# Nanobody variants against an XRE family transcriptional regulator

The target is an XRE family transcriptional regulator, possibly a single domain of it.

Target sequence: MLTSIGRFLRKLRIDNGEILKDMAEALGVSSAFLSAVENGKKKMPEGWIEKLKSIYSFTAEQAEELQAAVIDTNDAVELNLQNATPGNRALAISFAREFDSLDDETSKKIFEILKRRKGD

Starting nanobody, numbered sequentially along the chain: QVQLVESGGGLVQAGGSLRLSCAASGFTLGPRSVWWYRQAPGKEREWVAAIYTRSGRTWYADSVKGRFTISRDNAKNTVYLQMNSLKPEDTAVYYCNVEDEDPNGNLNDYWGQGTQVTVSA

Folding the sequences together gives this model.
């Protein structure tokens, strides 16, 4: 089953008239390694973003699509704190620290608070 | 001890030629892609060329197509970048890079220390 990264890479290959082996050769890995990355069995190496962008001459849209696919596949998000208030910065750090230990009840309450803000 | 070592850089006049080498020790370049990058002072690193060492398939950045040729000598565990019709804009430190898949399926990223190419007008 393909991840979001796998779907992006497959589309990229199709658009360039390539098969799995062609991309694997360009990246310098076995087809098995590339397939494992596409199916979420191995994490995509960070250096591949630049290599793929270089070989396939990414548009700005393709670069954004790959970035989003990586976030979706890795089940991770980044919060940009550059413009955060001191309170929001402290909240973000505390949330990141405690996230794995949140129980379902607490998570639901946080969701409700965020939804209510939008509805008010 | 795994190493990549670039060599063959130097000073050359515009229109001249240089041949860079990327020699690997501690691992085999066969079924690997070797990538050449360059970086001029104050600029971002720029991809130049790549070769898949088993088949010899090559890829080139548009800025160097027709002037640069990447090749390999698998017996010497070495990849070459032949640079012809050099321009002052080609002045940079040139790096080779390999991602090496070990027998356990782990991917290791290796870079050389770089070799300086200076092209005078």
């Amino acid at each position: 089953m393909l991840t979001s990264i796998g779907r992006f890479l497959r589309k990229l290959r199709i658009d360039n008239g390539e098969i799995l082996k062609d991309m694997a050769e360009a990246l310098g890995v076995s087809s098995a390694f590339l397939s494992a990355v596409e199916n979420g069995k191995k994490k995509m190496p960070e250096g591949w973003i630049e290599k793929l962008k270089s070989i396939y001459s990414f548009t700005a849209e393709q670069a954004e699509e790959l970035q989003a696919a990586v976030i979706d596949t890795n089940d991770a998000v980044e919060l940009n704190l550059q413009n955060a208030t001191p309170g929001n910065r402290a909240l973000a750090i505390s949330f990141a620290r405690e996230f794995d230990s949140l129980d379902d009840e607490t998570s639901k309450k946080i969701f409700e608070i965020l939804k209510r803000r939008k509805g008010d | 001890q795994v190493q990549l070592v670039e060599s063959g850089g130097g000073l050359v006049q515009a229109g001249g030629s240089l041949r860079l080498s990327c020699a690997a020790s501690g691992f085999t370049l066969g079924p690997r892609s070797v990538w050449w990058y360059r970086q001029a002072p104050g600029k971002e690193r720029e991809w130049v060329a790549a070769i898949y060492t088993r088949s010899g398939r090559t890829w080139y950045a548009d800025s160097v197509k027709g002037r640069f040729t990447i090749s390999r000598d698998n017996a010497k565990n070495t990849v070459y970048l032949q640079m012809n019709s050099l321009k002052p804009e080609d002045t940079a430190v040139y790096y080779c890079n390999v991602e090496d898949e070990d027998p356990n399926g782990n991917l290791n990223d290796y870079w050389g220390q770089g070799t300086q190419v200076t092209v005078s007008a």

All structures and binding outcomes here are computed predictions, with no experimental measurement behind them.

Variant 1. The first replacement is Arg57 to His in the binder's CDR2, where the arginine forms a salt bridge with the target's Glu18. Binding after this replacement is predicted to be weaker, and the starting design stays. The variant cannot be placed reliably on the target. Histidine is shorter and mostly uncharged at neutral pH, so it is probably a poor substitute beside a carboxylate.

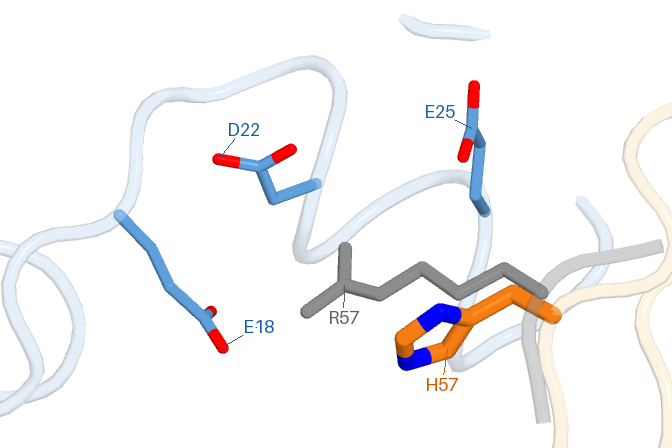
Arg57 to His near the target's Glu18, Asp22 and Glu25, with the old side chain gray, the new one orange and target residues blue. Throughout, dashed lines are the polar contacts of just the one model drawn; the text follows the consensus of the predictions, so the two can differ.

Variant 2. In CDR1 we change Ser33 to Thr. The serine hydrogen-bonds to the target backbone at Glu25 and Ala26. Relative to the starting design, this replacement seems to favor complex formation in the model, and it is carried forward. Threonine keeps the bond to Glu25, while the binder's Arg57 gains a salt bridge to that glutamate and a hydrogen bond to the backbone of the target's Asp22. The added methyl may restrain the hydroxyl and help seat the binder along this helix.

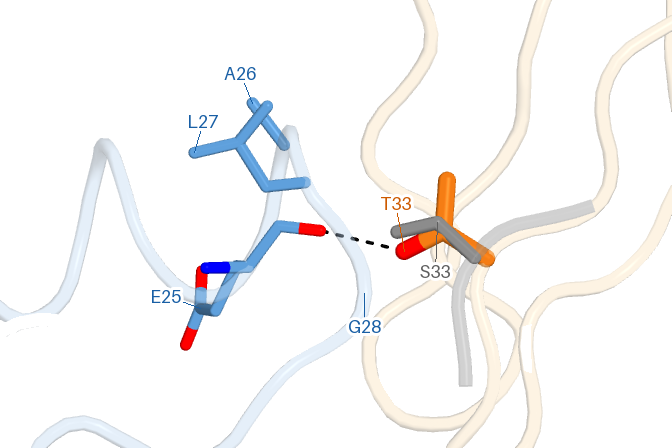
Ser33 to Thr beside target residues Glu25 to Gly28.

Variant 3. Next is Gly105 to Leu in CDR3, where the glycine only grazes the target's Phe33 and Lys42. Our calculations indicate that this strongly disfavors complex formation, and it is not kept. No dependable binding mode emerges. The loop, with its present neighboring residues, may not accommodate a leucine, but the contacts cannot tell us.

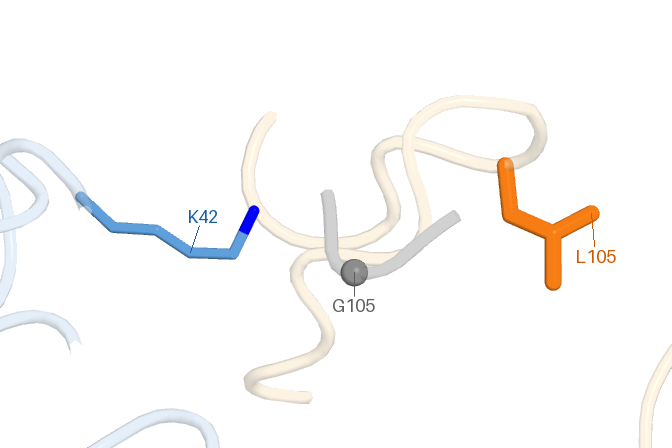
Gly105 to Leu near the target's Lys42, with the variant superimposed on the earlier design's pose.

Variant 4. This one changes the binder's Thr33 to Glu, at the hydrogen bond to the backbone of the target's Glu25. The computed verdict is strongly destabilizing for binding, so threonine stays. The model cannot settle on a complex. Glutamate is longer, cannot donate a hydrogen bond when ionized, and would bring negative charge to an acidic helix, all plausible liabilities.

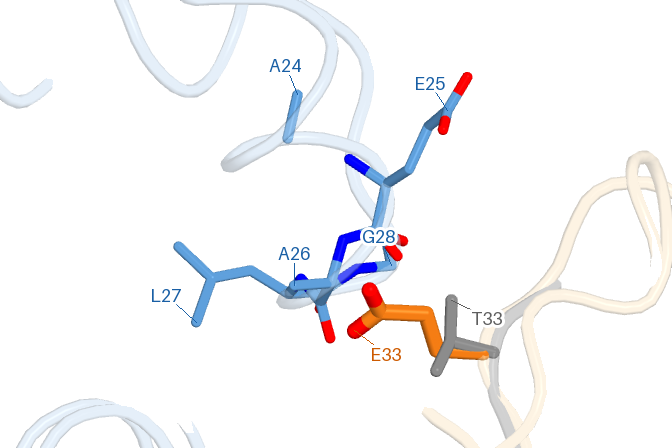
Thr33 to Glu beside target residues Ala24 to Gly28, overlaid on the earlier design's pose.

Variant 5. Here we combine Arg54 to Gly in CDR2 with Glu99 to Ala and Gly105 to Leu in CDR3. Arg54 has no consistent partner, Glu99 forms a salt bridge with the target's Lys51, and Gly105 brushes the target's Phe33 and Lys42. In this binder, the combination is predicted to reduce binding sharply, and it is dropped. Again the placement is uncertain. Leu105 alone did as much, so we learn little about the other two replacements.

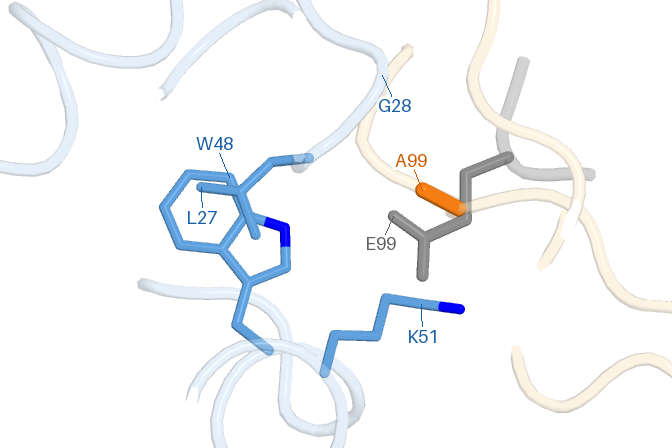
Glu99 to Ala among the target's Leu27, Gly28, Trp48 and Lys51.

Variant 6. Glu99 to Ala and Gly105 to Leu now come with Leu107 to Val, all in CDR3. On the target, Glu99 pairs with Lys51, Gly105 skims Phe33 and Lys42, and Leu107 rests against Val29, Phe33 and Pro45. The takeaway is that predicted binding improves, and all three are carried forward. Leu105 lies against the target's Ala32 and Phe33, with a backbone hydrogen bond to Lys42, while Val107 still covers Val29 and Phe33. Ala99 gives up the salt bridge and only brushes the target's Leu27 and Gly28. The binder's Asn106 gains a hydrogen bond to Lys42, and its Glu101 shifts its packing from Phe33 to Ser30, though Trp47 and Arg57 lose some contact. Perhaps the smaller valine lets Leu105 share the hydrophobic patch, but no single replacement can be credited.

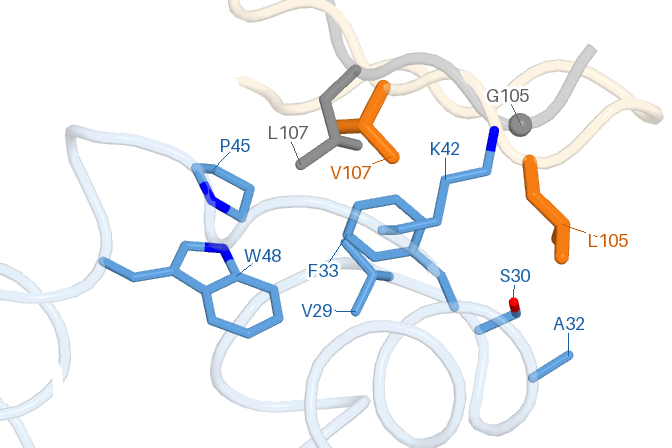
Leu107 to Val and Gly105 to Leu around the target's Val29, Ala32, Phe33, Lys42 and Pro45.

Variant 7. The replacements are Leu29 to Tyr in CDR1 and Pro103 to Asp in CDR3, neither at a position in sustained contact with the target. Binding after this pair is predicted to be stronger, and the variant becomes the best design so far. The new side chains find no lasting partner either, so the contacts do not explain the gain. An effect on loop conformation is possible.

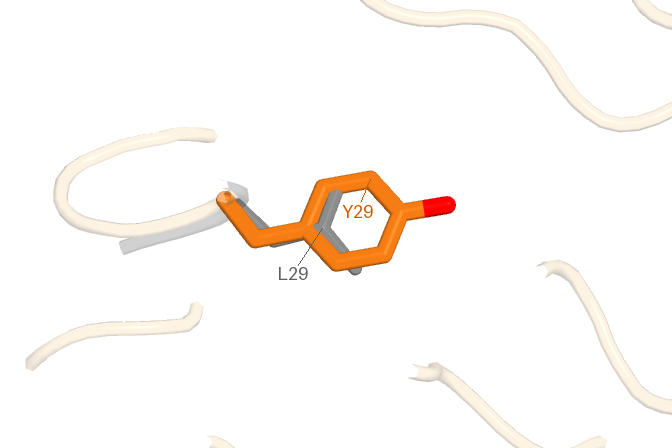
Leu29 to Tyr, with no target residue near enough to be drawn.

Variant 8. We change the binder's Arg57 to Tyr. The arginine by now bridges the target's Glu18 and Glu25 and hydrogen-bonds to the backbone of Asp22. Relative to the best design so far, this seems to disfavor the modelled complex heavily, so arginine stays. Tyrosine makes no persistent contact, and the binder's Trp35 slips from the target's Ile55 to Leu27. Together with the histidine result, this suggests that the acidic cluster needs a long, positively charged side chain.

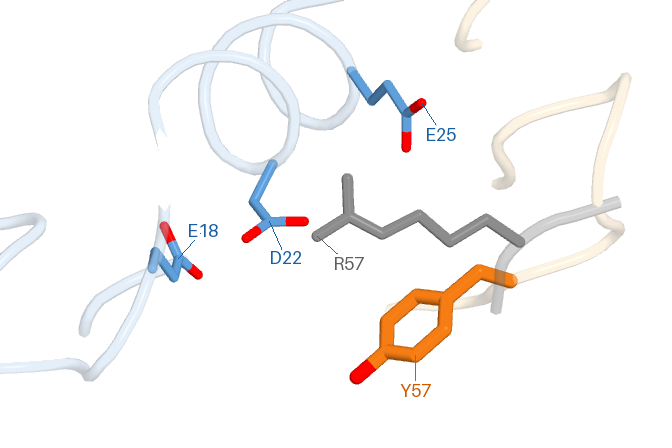
Arg57 to Tyr by the target's Glu18, Asp22 and Glu25.

Variant 9. In CDR3 we pair Glu101 to Thr with Leu105 to Tyr. Glu101 lies against the target's Ser30 and hydrogen-bonds to its side chain and backbone. Leu105 contacts the target's Ala32 and Phe33 and bonds through its backbone to Lys42. Our calculations indicate that the pair greatly disfavors complex formation, and neither is kept. No convincing complex is found. Threonine may be too short to reach Ser30, or tyrosine too large for its site.

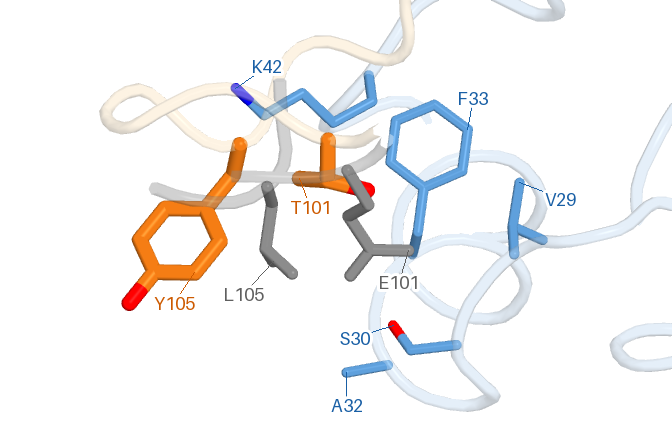
Leu105 to Tyr and Glu101 to Thr near the target's Ser30, Ala32, Phe33 and Lys42, overlaid on the earlier design's pose.

Variant 10. This variant takes Thr33 to Asp, Trp59 to Lys and Glu101 to Asp, one in each CDR. On the target, Thr33 bonds to the Glu25 backbone, Trp59 covers Ala26 and Ile55, and Glu101 holds Ser30. The predicted verdict is severely destabilizing, and the set is discarded. The binder has no well-defined position. Losing a hydroxyl, putting a charge on a nonpolar patch and shortening the reach to Ser30 could each contribute.

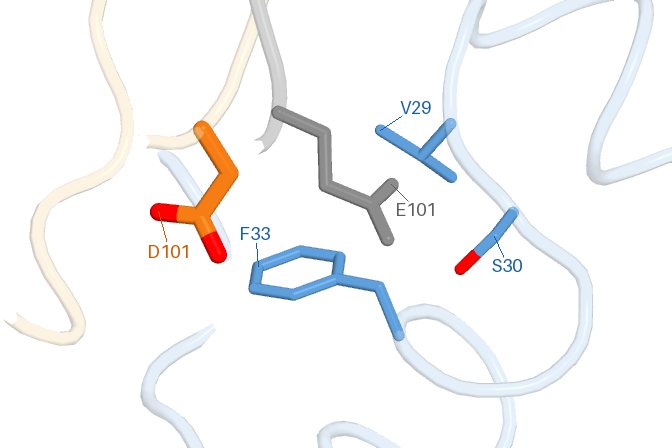
Glu101 to Asp near the target's Val29, Ser30 and Phe33, superimposed on the earlier design's pose.

Variant 11. Next are Trp35 to Asp in CDR1 and Asp109 to Leu in CDR3. Trp35 leans on the target's Lys51 and Ile55, while Asp109 just reaches Lys51. In this binder, the pair is expected to reduce binding substantially, and it is not adopted. Asp35 does form a salt bridge with Lys51, and Leu109 grazes the target's Glu46. However, the binder's Asn97 loses its hydrogen bond to Lys51, and Arg57 lets go of the target's Asp22 and Glu25. An ion pair probably cannot make up for the broad surface of an indole here, although the second replacement clouds that reading.

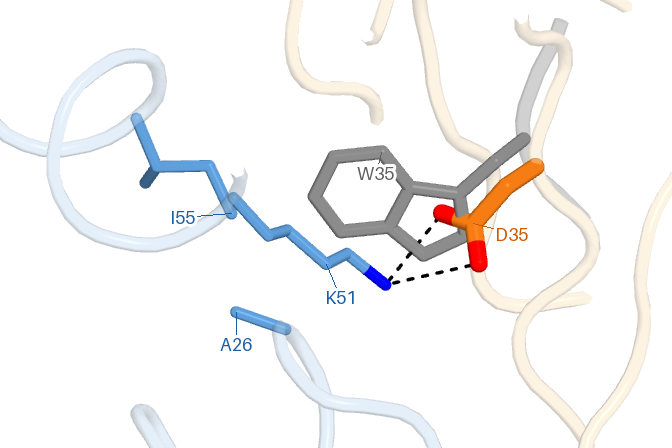
Trp35 to Asp beside the target's Ala26, Lys51 and Ile55.

Variant 12. We change Gly30 to Pro in CDR1 and Asn106 to Arg in CDR3. Gly30 has no regular target contact, and Asn106 hydrogen-bonds to the target's Lys42. The takeaway is that computed binding improves, making this the best design so far. Neither new residue engages the target consistently, and the backbone bonds from the binder's Asn104 and Leu105 to Lys42 also disappear. Proline might stiffen CDR1 usefully, but the contacts do not account for the result. They do suggest that bonding to Lys42 is dispensable.

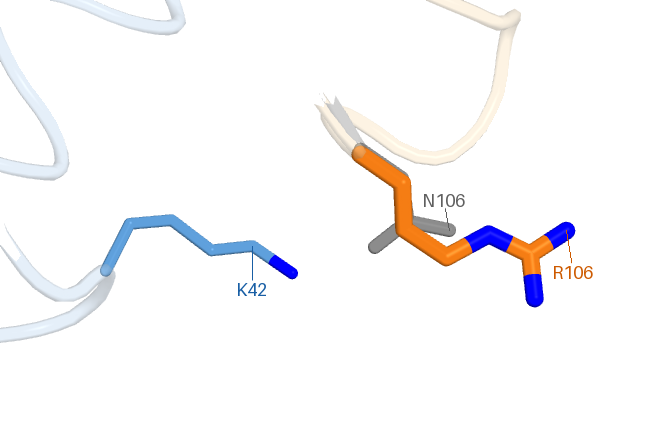
Asn106 to Arg near the target's Lys42.

Variant 13. The replacements are Trp35 to Gln in CDR1 and Tyr52 to Asn in CDR2. Trp35 contacts the target's Lys51 and Ile55 and hydrogen-bonds to the Ala26 backbone, while Tyr52 lies against the target's Glu25. Binding after this pair is predicted to be much weaker, so both aromatics stay. The calculation yields no trustworthy arrangement. The smaller amides can still hydrogen-bond, but probably bury too little of the target's helices.

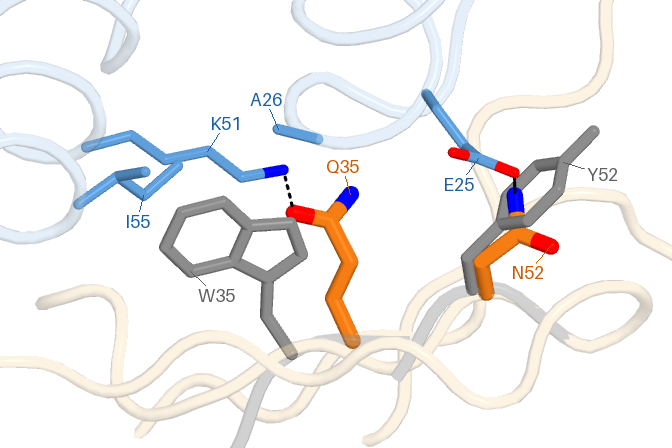
Trp35 to Gln and Tyr52 to Asn by the target's Glu25, Ala26, Lys51 and Ile55.

Variant 14. We take the binder's Thr33 to Val, again at the hydrogen bond to the backbone of the target's Glu25. Relative to the best design so far, this seems to disfavor complex formation markedly in the model, and it is set aside. Valine touches the target's Gly28 instead. The binder's Trp35 loses its bond to Ala26, both Trp35 and Trp47 leave Ile55, and a new salt bridge from Asp109 to the target's Lys51 does not compensate. Valine has nearly the shape of threonine, so the hydroxyl is very likely what matters.

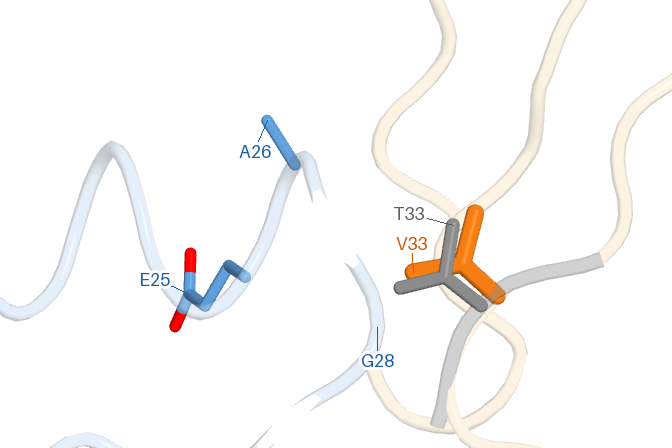
Thr33 to Val beside the target's Glu25, Ala26 and Gly28.

Variant 15. Here Arg32 to Lys in CDR1 accompanies Leu105 to Pro in CDR3. Arg32 runs along the target's Gly28, Val29 and Ser30, and Leu105 sits against its Phe33. Our calculations indicate that the pair strongly disfavors complex formation, and both are dropped. Lys32 no longer reaches Ser30, and Pro105 leaves Phe33 to skim the target's Lys43, Pro45 and Glu46. The binder's Glu101 loses its packing against Ser30 and Val107 leaves Val29, although Asp109 pairs with the target's Lys51. Proline may redirect CDR3, but the lysine could share the blame.

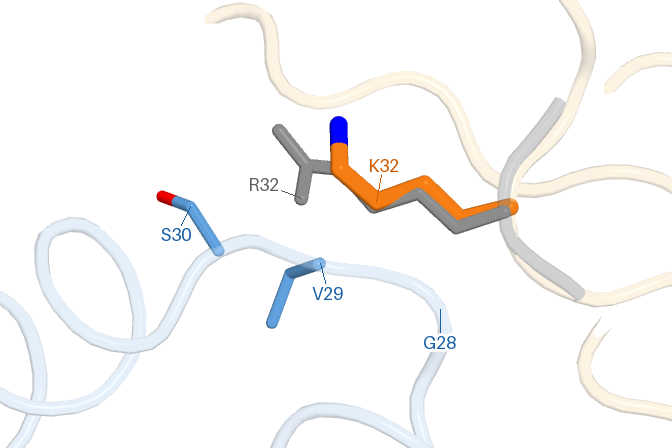
Arg32 to Lys along the target's Gly28, Val29 and Ser30.

Variant 16. This variant combines the binder's Thr33 to Leu and Trp59 to Arg. Thr33 bonds to the target backbone at Glu25, and Trp59 spans the target's Ala26 and Ile55. The computed verdict is highly destabilizing, and neither is retained. No binding mode is predicted with assurance. Leucine lacks the hydroxyl and adds bulk, while arginine puts a charge against nonpolar residues, so either could be responsible.

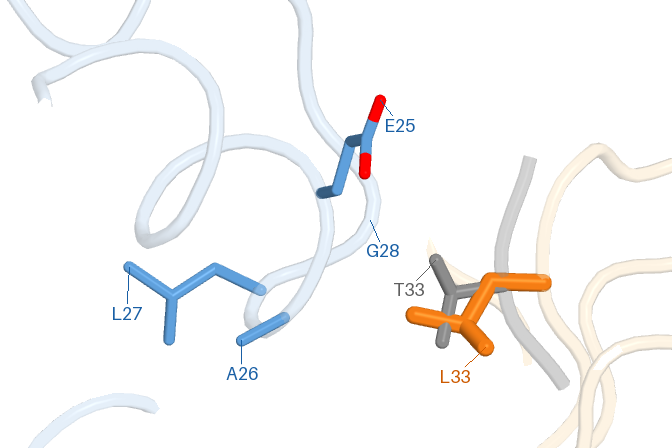
Thr33 to Leu beside target residues Glu25 to Gly28.

Variant 17. We pair Trp59 to Thr in CDR2 with Val107 to Leu in CDR3. Trp59 covers the target's Ala26 and Ile55, and Val107 its Val29 and Phe33. In this binder, the pair is predicted to reduce binding greatly, and it is not kept. Leu107 retains both contacts and adds the target's Pro45, but Thr59 finds no stable partner. The binder's Trp35 moves from Ile55 toward Leu27 and Gly28, and Arg57 loses its bond to the Asp22 backbone. The missing indole is the likelier cause, though the two replacements are not separated.

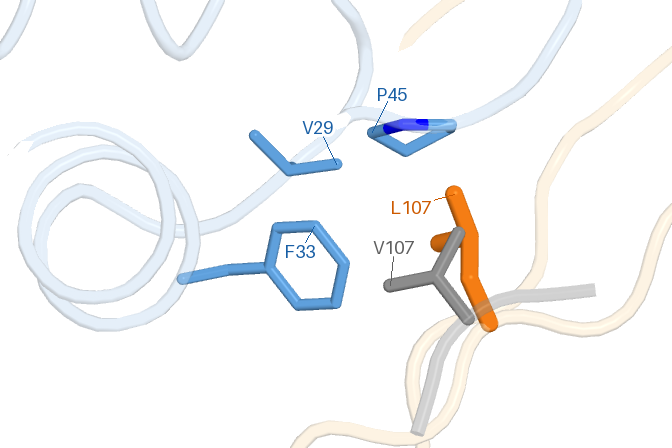
Val107 to Leu against the target's Val29, Phe33 and Pro45.

The best design overall is variant 12, with a confidently modelled interface and far better predicted binding than the start. It carries Leu29 to Tyr, Gly30 to Pro, Ser33 to Thr, Glu99 to Ala, Pro103 to Asp, Gly105 to Leu, Asn106 to Arg and Leu107 to Val.

Final sequence: QVQLVESGGGLVQAGGSLRLSCAASGFTYPPRTVWWYRQAPGKEREWVAAIYTRSGRTWYADSVKGRFTISRDNAKNTVYLQMNSLKPEDTAVYYCNVADEDDNLRVNDYWGQGTQVTVSA

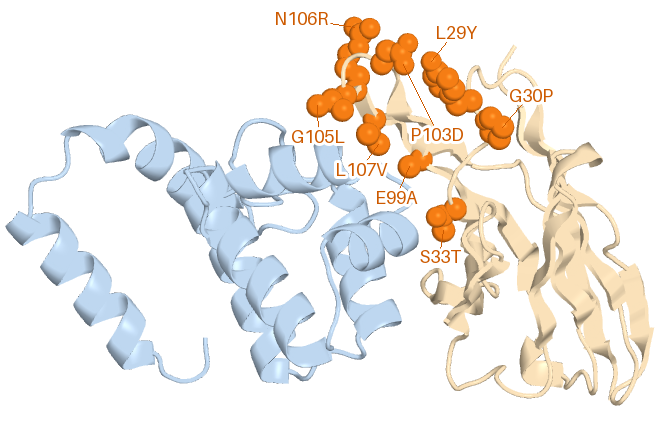
The whole final complex, with the target pale blue, the binder pale orange and side chains that differ from the start as orange spheres.

For this target, the predictions favor a small hydroxyl side chain at binder position 33, preferably threonine, to bond to the Glu25 backbone, and arginine at 57 for the acidic Glu18, Asp22 and Glu25. These are the clearest preferences, because single replacements test them. The binder's Trp35, Tyr37, Trp47, Tyr52 and Trp59 provide an aromatic face over the target's Glu25, Ala26, Lys51, Ser54 and Ile55, with Asn97 hydrogen-bonding to Lys51. The binder's Arg32 and Glu101 hold the target loop around Ser30. Aliphatic Leu105 and Val107 cover the target's Phe33 and Val29, although Leu105 is favored only after arriving together with Ala99 and Val107.

The predictions argue against acidic or purely hydrophobic residues at binder position 33 and against histidine or tyrosine at 57. Less directly, since these changes come in combinations, they disfavor trading Trp35, Tyr52 or Trp59 for nonaromatic polar or charged residues, shortening Glu101, and placing tyrosine or proline at 105. Salt bridges to the target's Lys51 and hydrogen bonds to its Lys42 appear optional, and not worth the loss of aromatic packing or the backbone bond at Glu25.